# A nanobody against a bacterial stress-response A/B barrel protein

The target was a bacterial stress-response A/B barrel domain-containing protein, possibly one domain of a longer chain. Its site combined a helical face, the edge of a neighbouring strand and nearby loop residues.

Target sequence: MLDHYVMFKLKAEYKKDLGEIVKQLKQLQKDVPAIKYSEVLVDQLHGPNSFDVMFHIRVANKETFKKDYMLHPKHIPVQKYIEARVCGIADIDVES

Starting nanobody (VHH): QVQLQESGGGLVQPGGSLRLSCAASGSISSSNSFGWYRQAPGKQREPVAISFWNIDAVYAEPVKGRFTISRDNAQNKVYLQMNSLKPEDTAVYYCWLWELFSGSESWGQGTQVTVSS

Co-folded model of the target and the binder:
């Protein structure tokens, strides 16, 4: 199994779009069959080192992540929407 | 906005090879995702090979092992090497560039690839 964790920090002018980002991330579970499990976590403390949202997905392996998630026609628009609205991204990928 | 221009398309027999080239009017940096999409008649434009800013080059299943994406930073060019071409690879191929954070997106005008005997 591969667990992909990604955190996003929104640009100040796009903080109001957090709700829409959460909605789109949750919709990926329904739109991308390769996703076995997902969760969306929203930061509650708003510290100087805090990101705003974390997305976690679980897929079968690294190859599935690349071909069936990253290139999925429902994922690419979501990635572009988010990438245009953030000033920071961090991720970690763990295979087990 | 970066301008993109494809070249290298044409008519080729099954089993043949082509190398597509995409010239960019500006620098391609580590904050860019770039790659190639294709559109066959009556079908939606689909990704073929993408080098995302944060992950190794990713290939659509039908082209994996046959196509290779690469770039030349000195010349601001992106390439698609297409080997063992099949009739189902017939499409207009588009170069694509995306800039992280700014959200700038550029498309080339397309180059026709036709695989036919």
């Amino acid at each position: 199994m591969l667990d992909h964790y990604v955190m996003f920090k929104l640009k100040a002018e796009y903080k109001k779009d957090l709700g829409e980002i959460v909605k789109q991330l949750k919709q990926l579970q329904k739109d991308v069959p390769a996703i076995k499990y997902s969760e969306v976590l929203v930061d509650q403390l708003h510290g100087p080192n805090s990101f705003d949202v974390m997305f976690h997905i679980r897929v079968a392996n690294k190859e599935t992540f690349k071909k069936d998630y990253m290139l999925h026609p429902k994922h690419i628009p979501v990635q572009k929407y988010i990438e245009a609205r953030v000033c920071g991204i961090a991720d970690i990928d763990v295979e087990s | 906005q970066v301008q993109l221009q494809e070249s290298g398309g044409g008519l080729v027999q099954p089993g043949g090879s082509l190398r597509l080239s995409c010239a960019a009017s500006g620098s391609i940096s580590s904050s860019n995702s770039f790659g190639w999409y294709r559109q066959a008649p009556g079908k939606q434009r689909e990704p073929v090979a993408i080098s995302f800013w944060n992950i190794d080059a990713v290939y659509a299943e039908p082209v994996k092992g046959r196509f290779t994406i690469s770039r030349d930073n000195a010349q601001n060019k992106v390439y698609l090497q297409m080997n063992s071409l099949k009739p189902e690879d017939t499409a207009v191929y588009y170069c694509w560039l995306w800039e992280l954070f700014s959200g700038s997106e550029s498309w080339g005008q397309g180059t026709q690839v036709t695989v036919s005997s």

Positions are numbered sequentially along each chain, without an antibody numbering scheme. All structures and effects on binding were a structure prediction model's estimates, and none was measured.

At the start, the binder's CDR2 and adjoining framework covered the helical face around target M70 and L71. CDR3 lay across target K80, E83 and A84 and reached the segment from V86 to I89. Each step edited the best design so far, called the incumbent, and was compared with it. Edited positions always belong to the binder.

## The strand edge and E83

Step 1 changed S to T at position 29 and F to Y at position 101, and the variant outperformed the starting design in silico. Position 29, in CDR1, had no steady contact either way. Like the phenylalanine, Y101 in CDR3 hydrogen-bonded through its backbone to target K11 and the E83 backbone, and lay along V86, C87, G88 and I89. Binder E105 stopped packing against target K80 but kept their salt bridge. The contacts did not explain the gain. Both edits were carried forward.

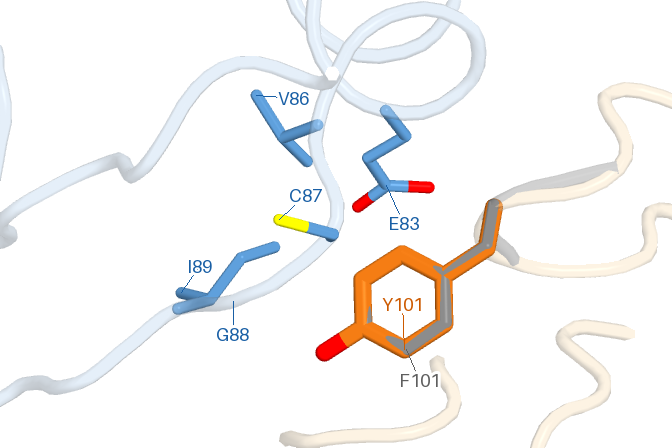
F to Y at position 101 beside target E83 and V86 to I89, with the old side chain gray, the new one orange and target residues blue. Dashes in these pictures mark polar contacts in a single prediction; some don't hold up in repeat predictions, and the text doesn't count them.

Step 2, W to Y at position 53 with G to F at position 103, was predicted to be severely damaging, and no reliable pose emerged. W53 in CDR2 had hydrogen-bonded to target E83 and rested against E83 and I89, while G103 in CDR3 had only grazed A84. Tyrosine may have failed to reproduce the indole's geometry, or phenylalanine may have crowded the loop.

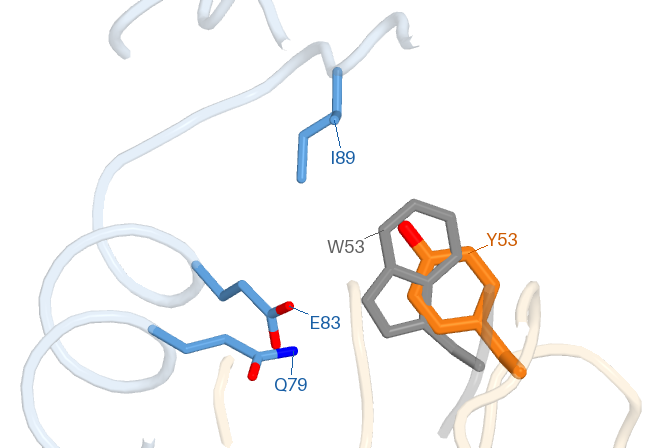
W to Y at position 53, overlaid on the earlier pose, near target Q79, E83 and I89.

In step 3, L to I at position 100 and Y to H at position 101 gave a design predicted to bind more weakly. I100 still leaned on target E83. H101 kept the backbone hydrogen bonds and added one to the target V86 backbone, but no longer reached G88 or I89. Binder W53 also lost its packing on E83. The added polar contact apparently did not make up for reduced coverage, though the isoleucine may have contributed.

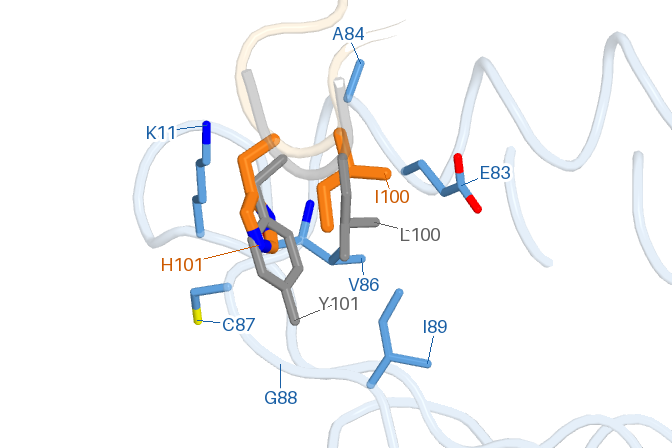
Y to H at position 101 and L to I at position 100, with target K11, E83, A84 and V86 to I89.

## The helical face and its flanking loops

Step 4 combined F to L at position 52, W to N at position 53 and I to P at position 55. It underperformed badly in silico and could not be placed with confidence. Binder F52 had covered target M70, L71 and Q79, and I55 had met F65, K66 and M70. Removing aromatic rings and constraining the backbone with proline plausibly dismantled much of the CDR2 surface.

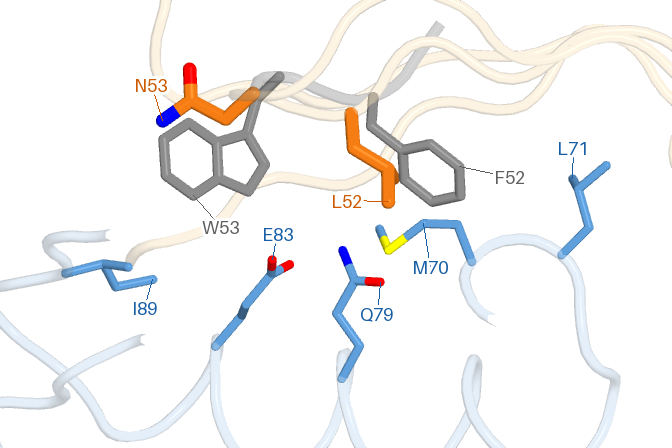
F to L at position 52 and W to N at position 53, with target M70, L71, Q79, E83 and I89.

Step 5 made Y to I at position 59, W to F at position 98 and L to N at position 100, and predicted binding was weaker. W98 in CDR3 had spanned target K80, E83 and A84 and hydrogen-bonded to E83. F98, which lacks the indole NH, touched only K80. N100 stayed against E83, and position 59 lost a faint touch on target K67. New packing of binder W53 on target D91 and binder E105 on K80 did not compensate. The tryptophan's loss was the likeliest cause, though it was not isolated.

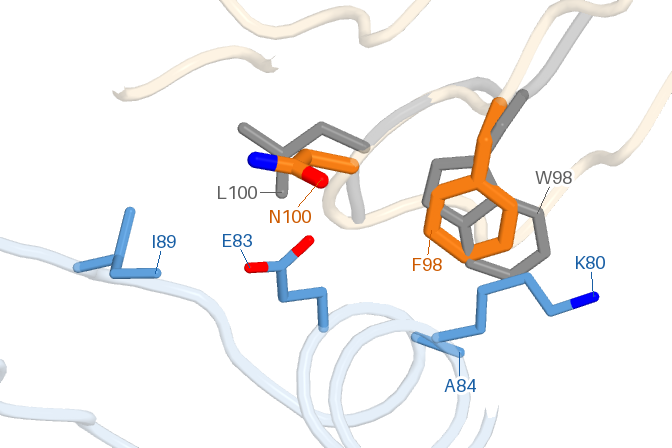
W to F at position 98 and L to N at position 100, with target K80, E83, A84 and I89.

S to K at position 30, the sole edit of step 6, was predicted to be tolerated, with no clear gain. Neither side chain at this CDR1 position made steady contact, so the added charge presumably had no partner. The incumbent stayed.

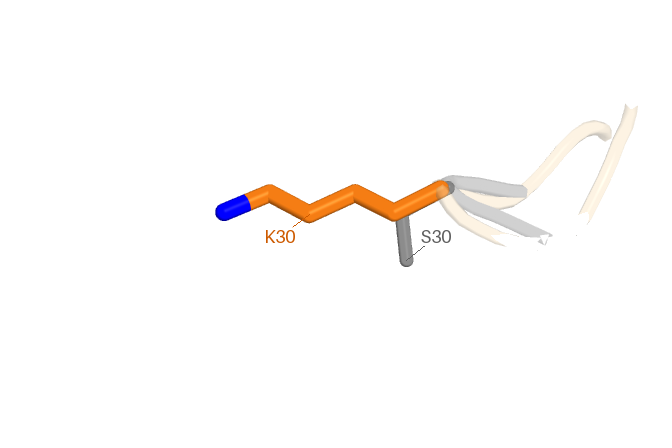
S to K at position 30, with no target residue close enough to be drawn.

Step 7 paired L to I at position 100 with E to Q at position 105. The pair was predicted to be very damaging and left the binding mode uncertain. Glutamine could not keep the salt bridge between binder E105 and target K80. Since I100 had still allowed a pose in step 3, suspicion fell on the lost charge, although neither edit was tried alone.

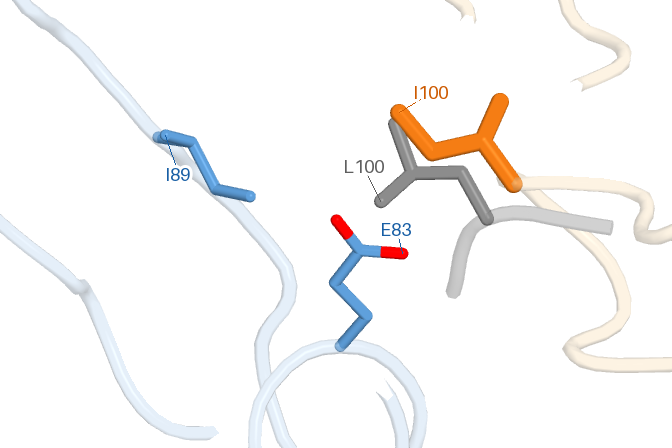
L to I at position 100, overlaid on the earlier pose, near target E83 and I89.

## The patch around M70 and L71

With I to S at position 50, N to Y at position 54 and Y to L at position 59, step 8 fell far short of the incumbent in silico. No trustworthy pose was found. Binder I50 had sat against target L71, a hydrophobic contact poorly suited to a small polar serine. N54 had only brushed target M70, Q79 and D91, and a tyrosine there may have been too bulky. Y59 had been peripheral.

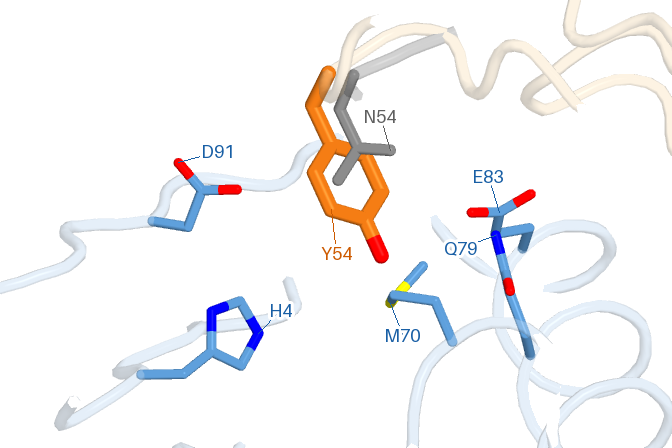
N to Y at position 54, with target H4, M70, Q79, E83 and D91.

Step 9 introduced I to T at position 50, I to F at position 55 and L to V at position 100, and was predicted to bind much more weakly. T50 still met target L71 and V100 still met E83, but each offered less hydrophobic surface. F55 kept target K66 and M70 while losing F65, and binder W53 stopped packing on E83. The result suggested that how well a side chain fitted mattered, beyond whether it touched.

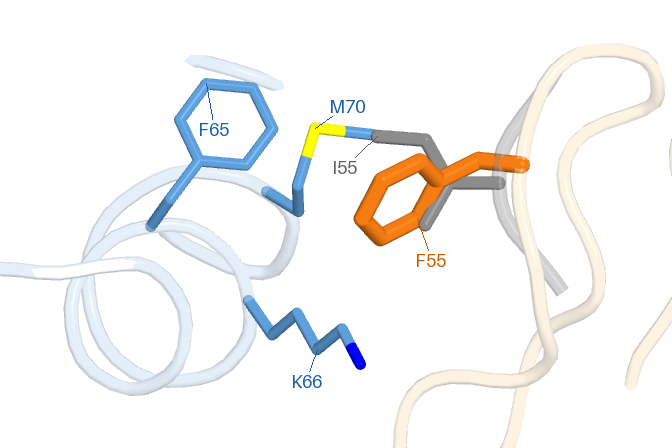
I to F at position 55, with target F65, K66 and M70.

In step 10, F to Y at position 52, V to D at position 58 and G to S at position 103 underperformed by a wide margin in silico, without a dependable pose. Binder V58 had packed against target K66 and L71. Aspartate might suit the lysine, but would put a charge beside the leucine, and Y52 would add a hydroxyl to the same largely nonpolar patch. Either could have been costly, as could losing the flexible glycine.

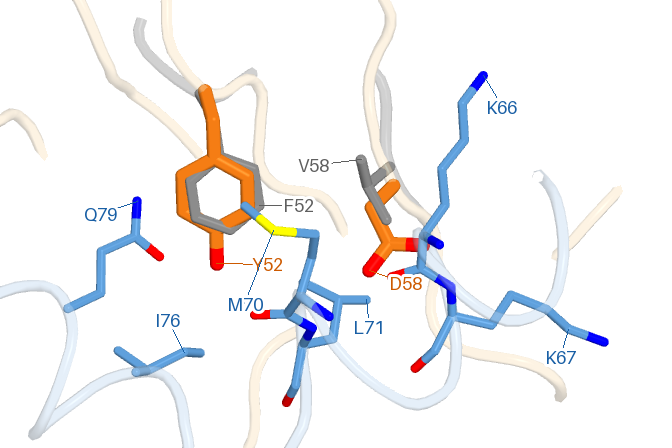
F to Y at position 52 and V to D at position 58, overlaid on the earlier pose, with target K66, K67, M70, L71, I76 and Q79.

Step 11 changed only D to G at position 56, which was predicted to be advantageous and gave a new incumbent. Neither residue at this CDR2 position contacted the target steadily. Binder W53 even lost its packing on target E83, as did binder I55 on K66. The contacts therefore offered no explanation, though glycine may have eased the CDR2 turn.

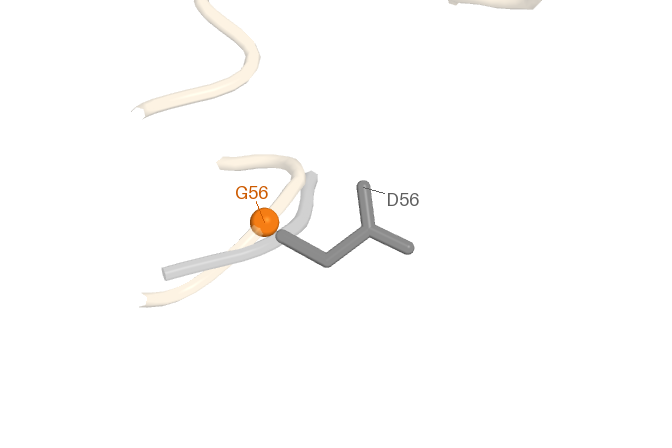
D to G at position 56, with no target residue near enough to appear.

Step 12 brought I to N at position 50 and W to T at position 98. Predicted binding was far weaker, and the model settled on no convincing pose. Asparagine put a polar amide where isoleucine had met target L71. Threonine was probably too short to span target K80, E83 and A84 or to replace the hydrogen bond to E83.

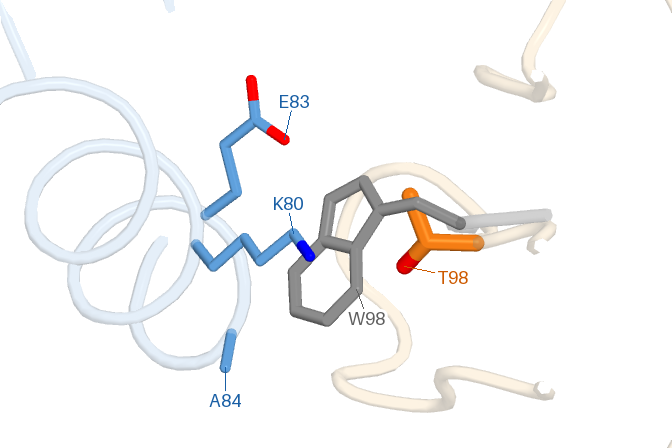
W to T at position 98, with target K80, E83 and A84.

F to L at position 52 and W to L at position 53, in step 13, were predicted to be highly damaging together. The pose was again uncertain. Leucines kept both positions hydrophobic, but offered no flat ring for target M70, L71 and Q79 or for I89, and no hydrogen-bond donor for E83. Hydrophobicity alone seemed insufficient for this pair.

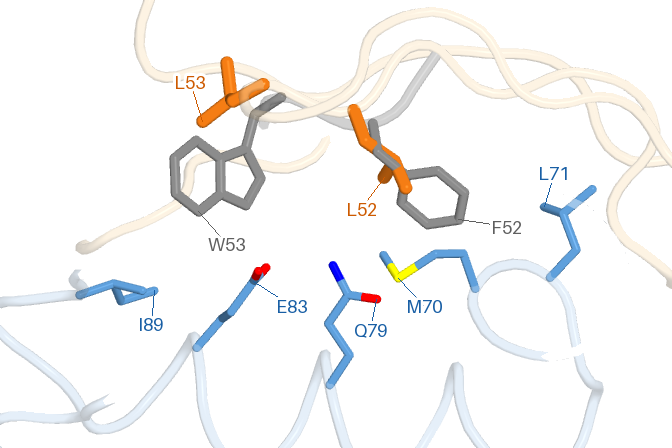
F to L at position 52 and W to L at position 53, with target M70, L71, Q79, E83 and I89.

## The rim and the CDR loops

Step 14, S to T at position 33 with N to S at position 54, performed about like the incumbent in silico and was not kept. Position 33 in CDR1 made no steady contact. S54 still skimmed target M70 but no longer D91, a marginal contact that seemed dispensable.

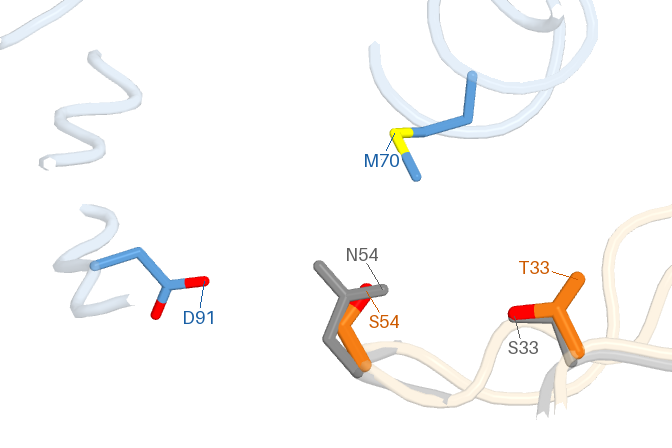
N to S at position 54 and S to T at position 33, with target M70 and D91.

Step 15 joined F to L at position 52 with G to L at position 103, and the variant heavily underperformed in silico, with no credible pose. Leucine may have covered target M70, L71 and Q79 less well than the ring, or found no room where glycine had approached A84. Every variant altering either position had fared very poorly, but always alongside other edits.

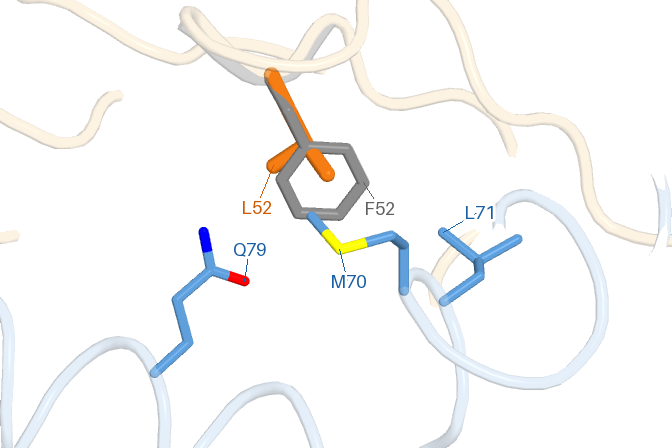
F to L at position 52, overlaid on the earlier pose, with target M70, L71 and Q79.

In step 16, Y to L at position 101 was by itself predicted to weaken binding greatly. L101 preserved the backbone hydrogen bonds to target K11 and E83 and the packing on V86 and C87, but fell short of G88 and I89. Histidine had lost the same contacts in step 3, suggesting that this strand edge needed a larger aromatic ring.

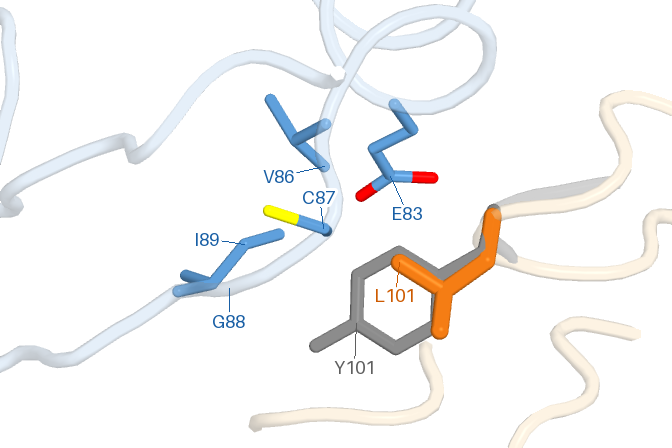
Y to L at position 101, with target E83 and V86 to I89.

Step 17 tried S to K at position 30 on the newer incumbent, and predicted binding was essentially unchanged. The lysine again found no steady partner. Binder framework residue P47 lost its packing on target I76 at no evident cost. The edit was not retained.

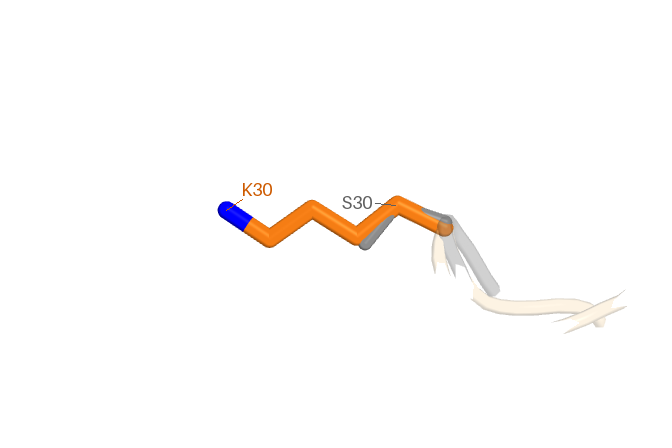
S to K at position 30, with no target residue within drawing range.

Step 18 combined S to K at position 30, S to L at position 31 and N to S at position 54, and the design was predicted to bind more tightly. K30 and L31 made no steady contacts, S54 only grazed target M70, and binder Y101 lost its packing on I89. The contacts did not account for the gain. K30 and S54 had appeared in neutral variants, which pointed to L31 or the combination, perhaps through loop shape. All three edits were kept.

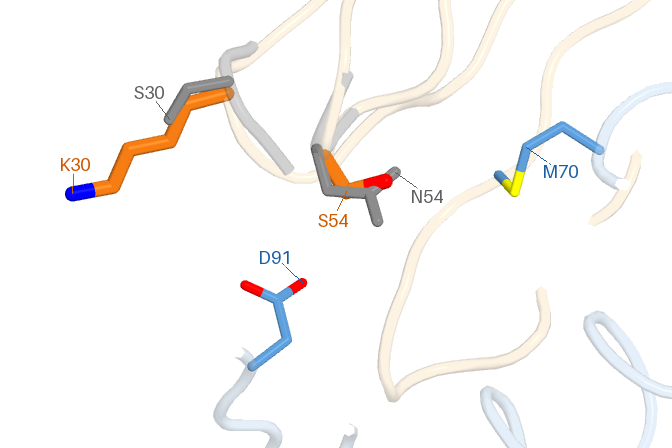
N to S at position 54 and S to K at position 30, with target M70 and D91.

## The overall interface

The best design was that of step 18, which carried T29, K30, L31, S54, G56 and Y101. It far outperformed the start in silico and had a confidently modelled interface.

Final sequence: QVQLQESGGGLVQPGGSLRLSCAASGSITKLNSFGWYRQAPGKQREPVAISFWSIGAVYAEPVKGRFTISRDNAQNKVYLQMNSLKPEDTAVYYCWLWELYSGSESWGQGTQVTVSS

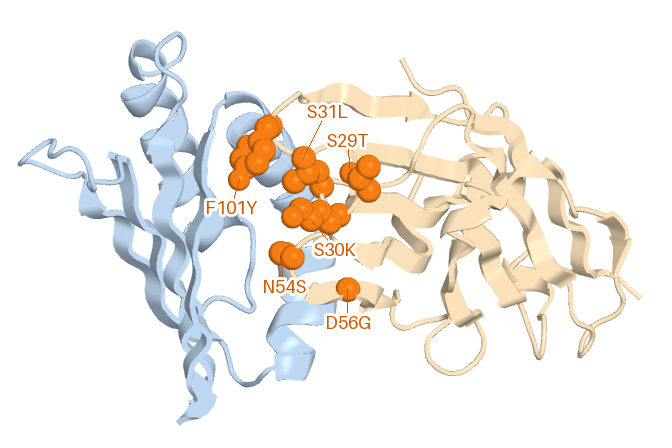
The final complex, with the target pale blue, the binder pale orange and side chains that differ from the start as orange spheres.

On the helical face, the predictions favored nonpolar binder side chains: I50, F52 and V58 around target L71, and I55 against F65 and M70. Around target E83 they favored tryptophans at binder positions 53 and 98, which supplied both broad packing and hydrogen bonds, with L100 alongside. The strand edge was best served by a large aromatic residue at position 101, the contact position with the most direct evidence. Binder E105 paired with target K80, while the untested framework residues E61 and K64 formed salt bridges with target K67 and E63.

The predictions argued against shrinking those aromatic residues, placing polar groups against target L71, neutralizing binder E105 or replacing G103, although most of that evidence came from combined edits. They favored keeping this core and varying its surroundings, with glycine at position 56, a small residue at 54 and room for change in CDR1.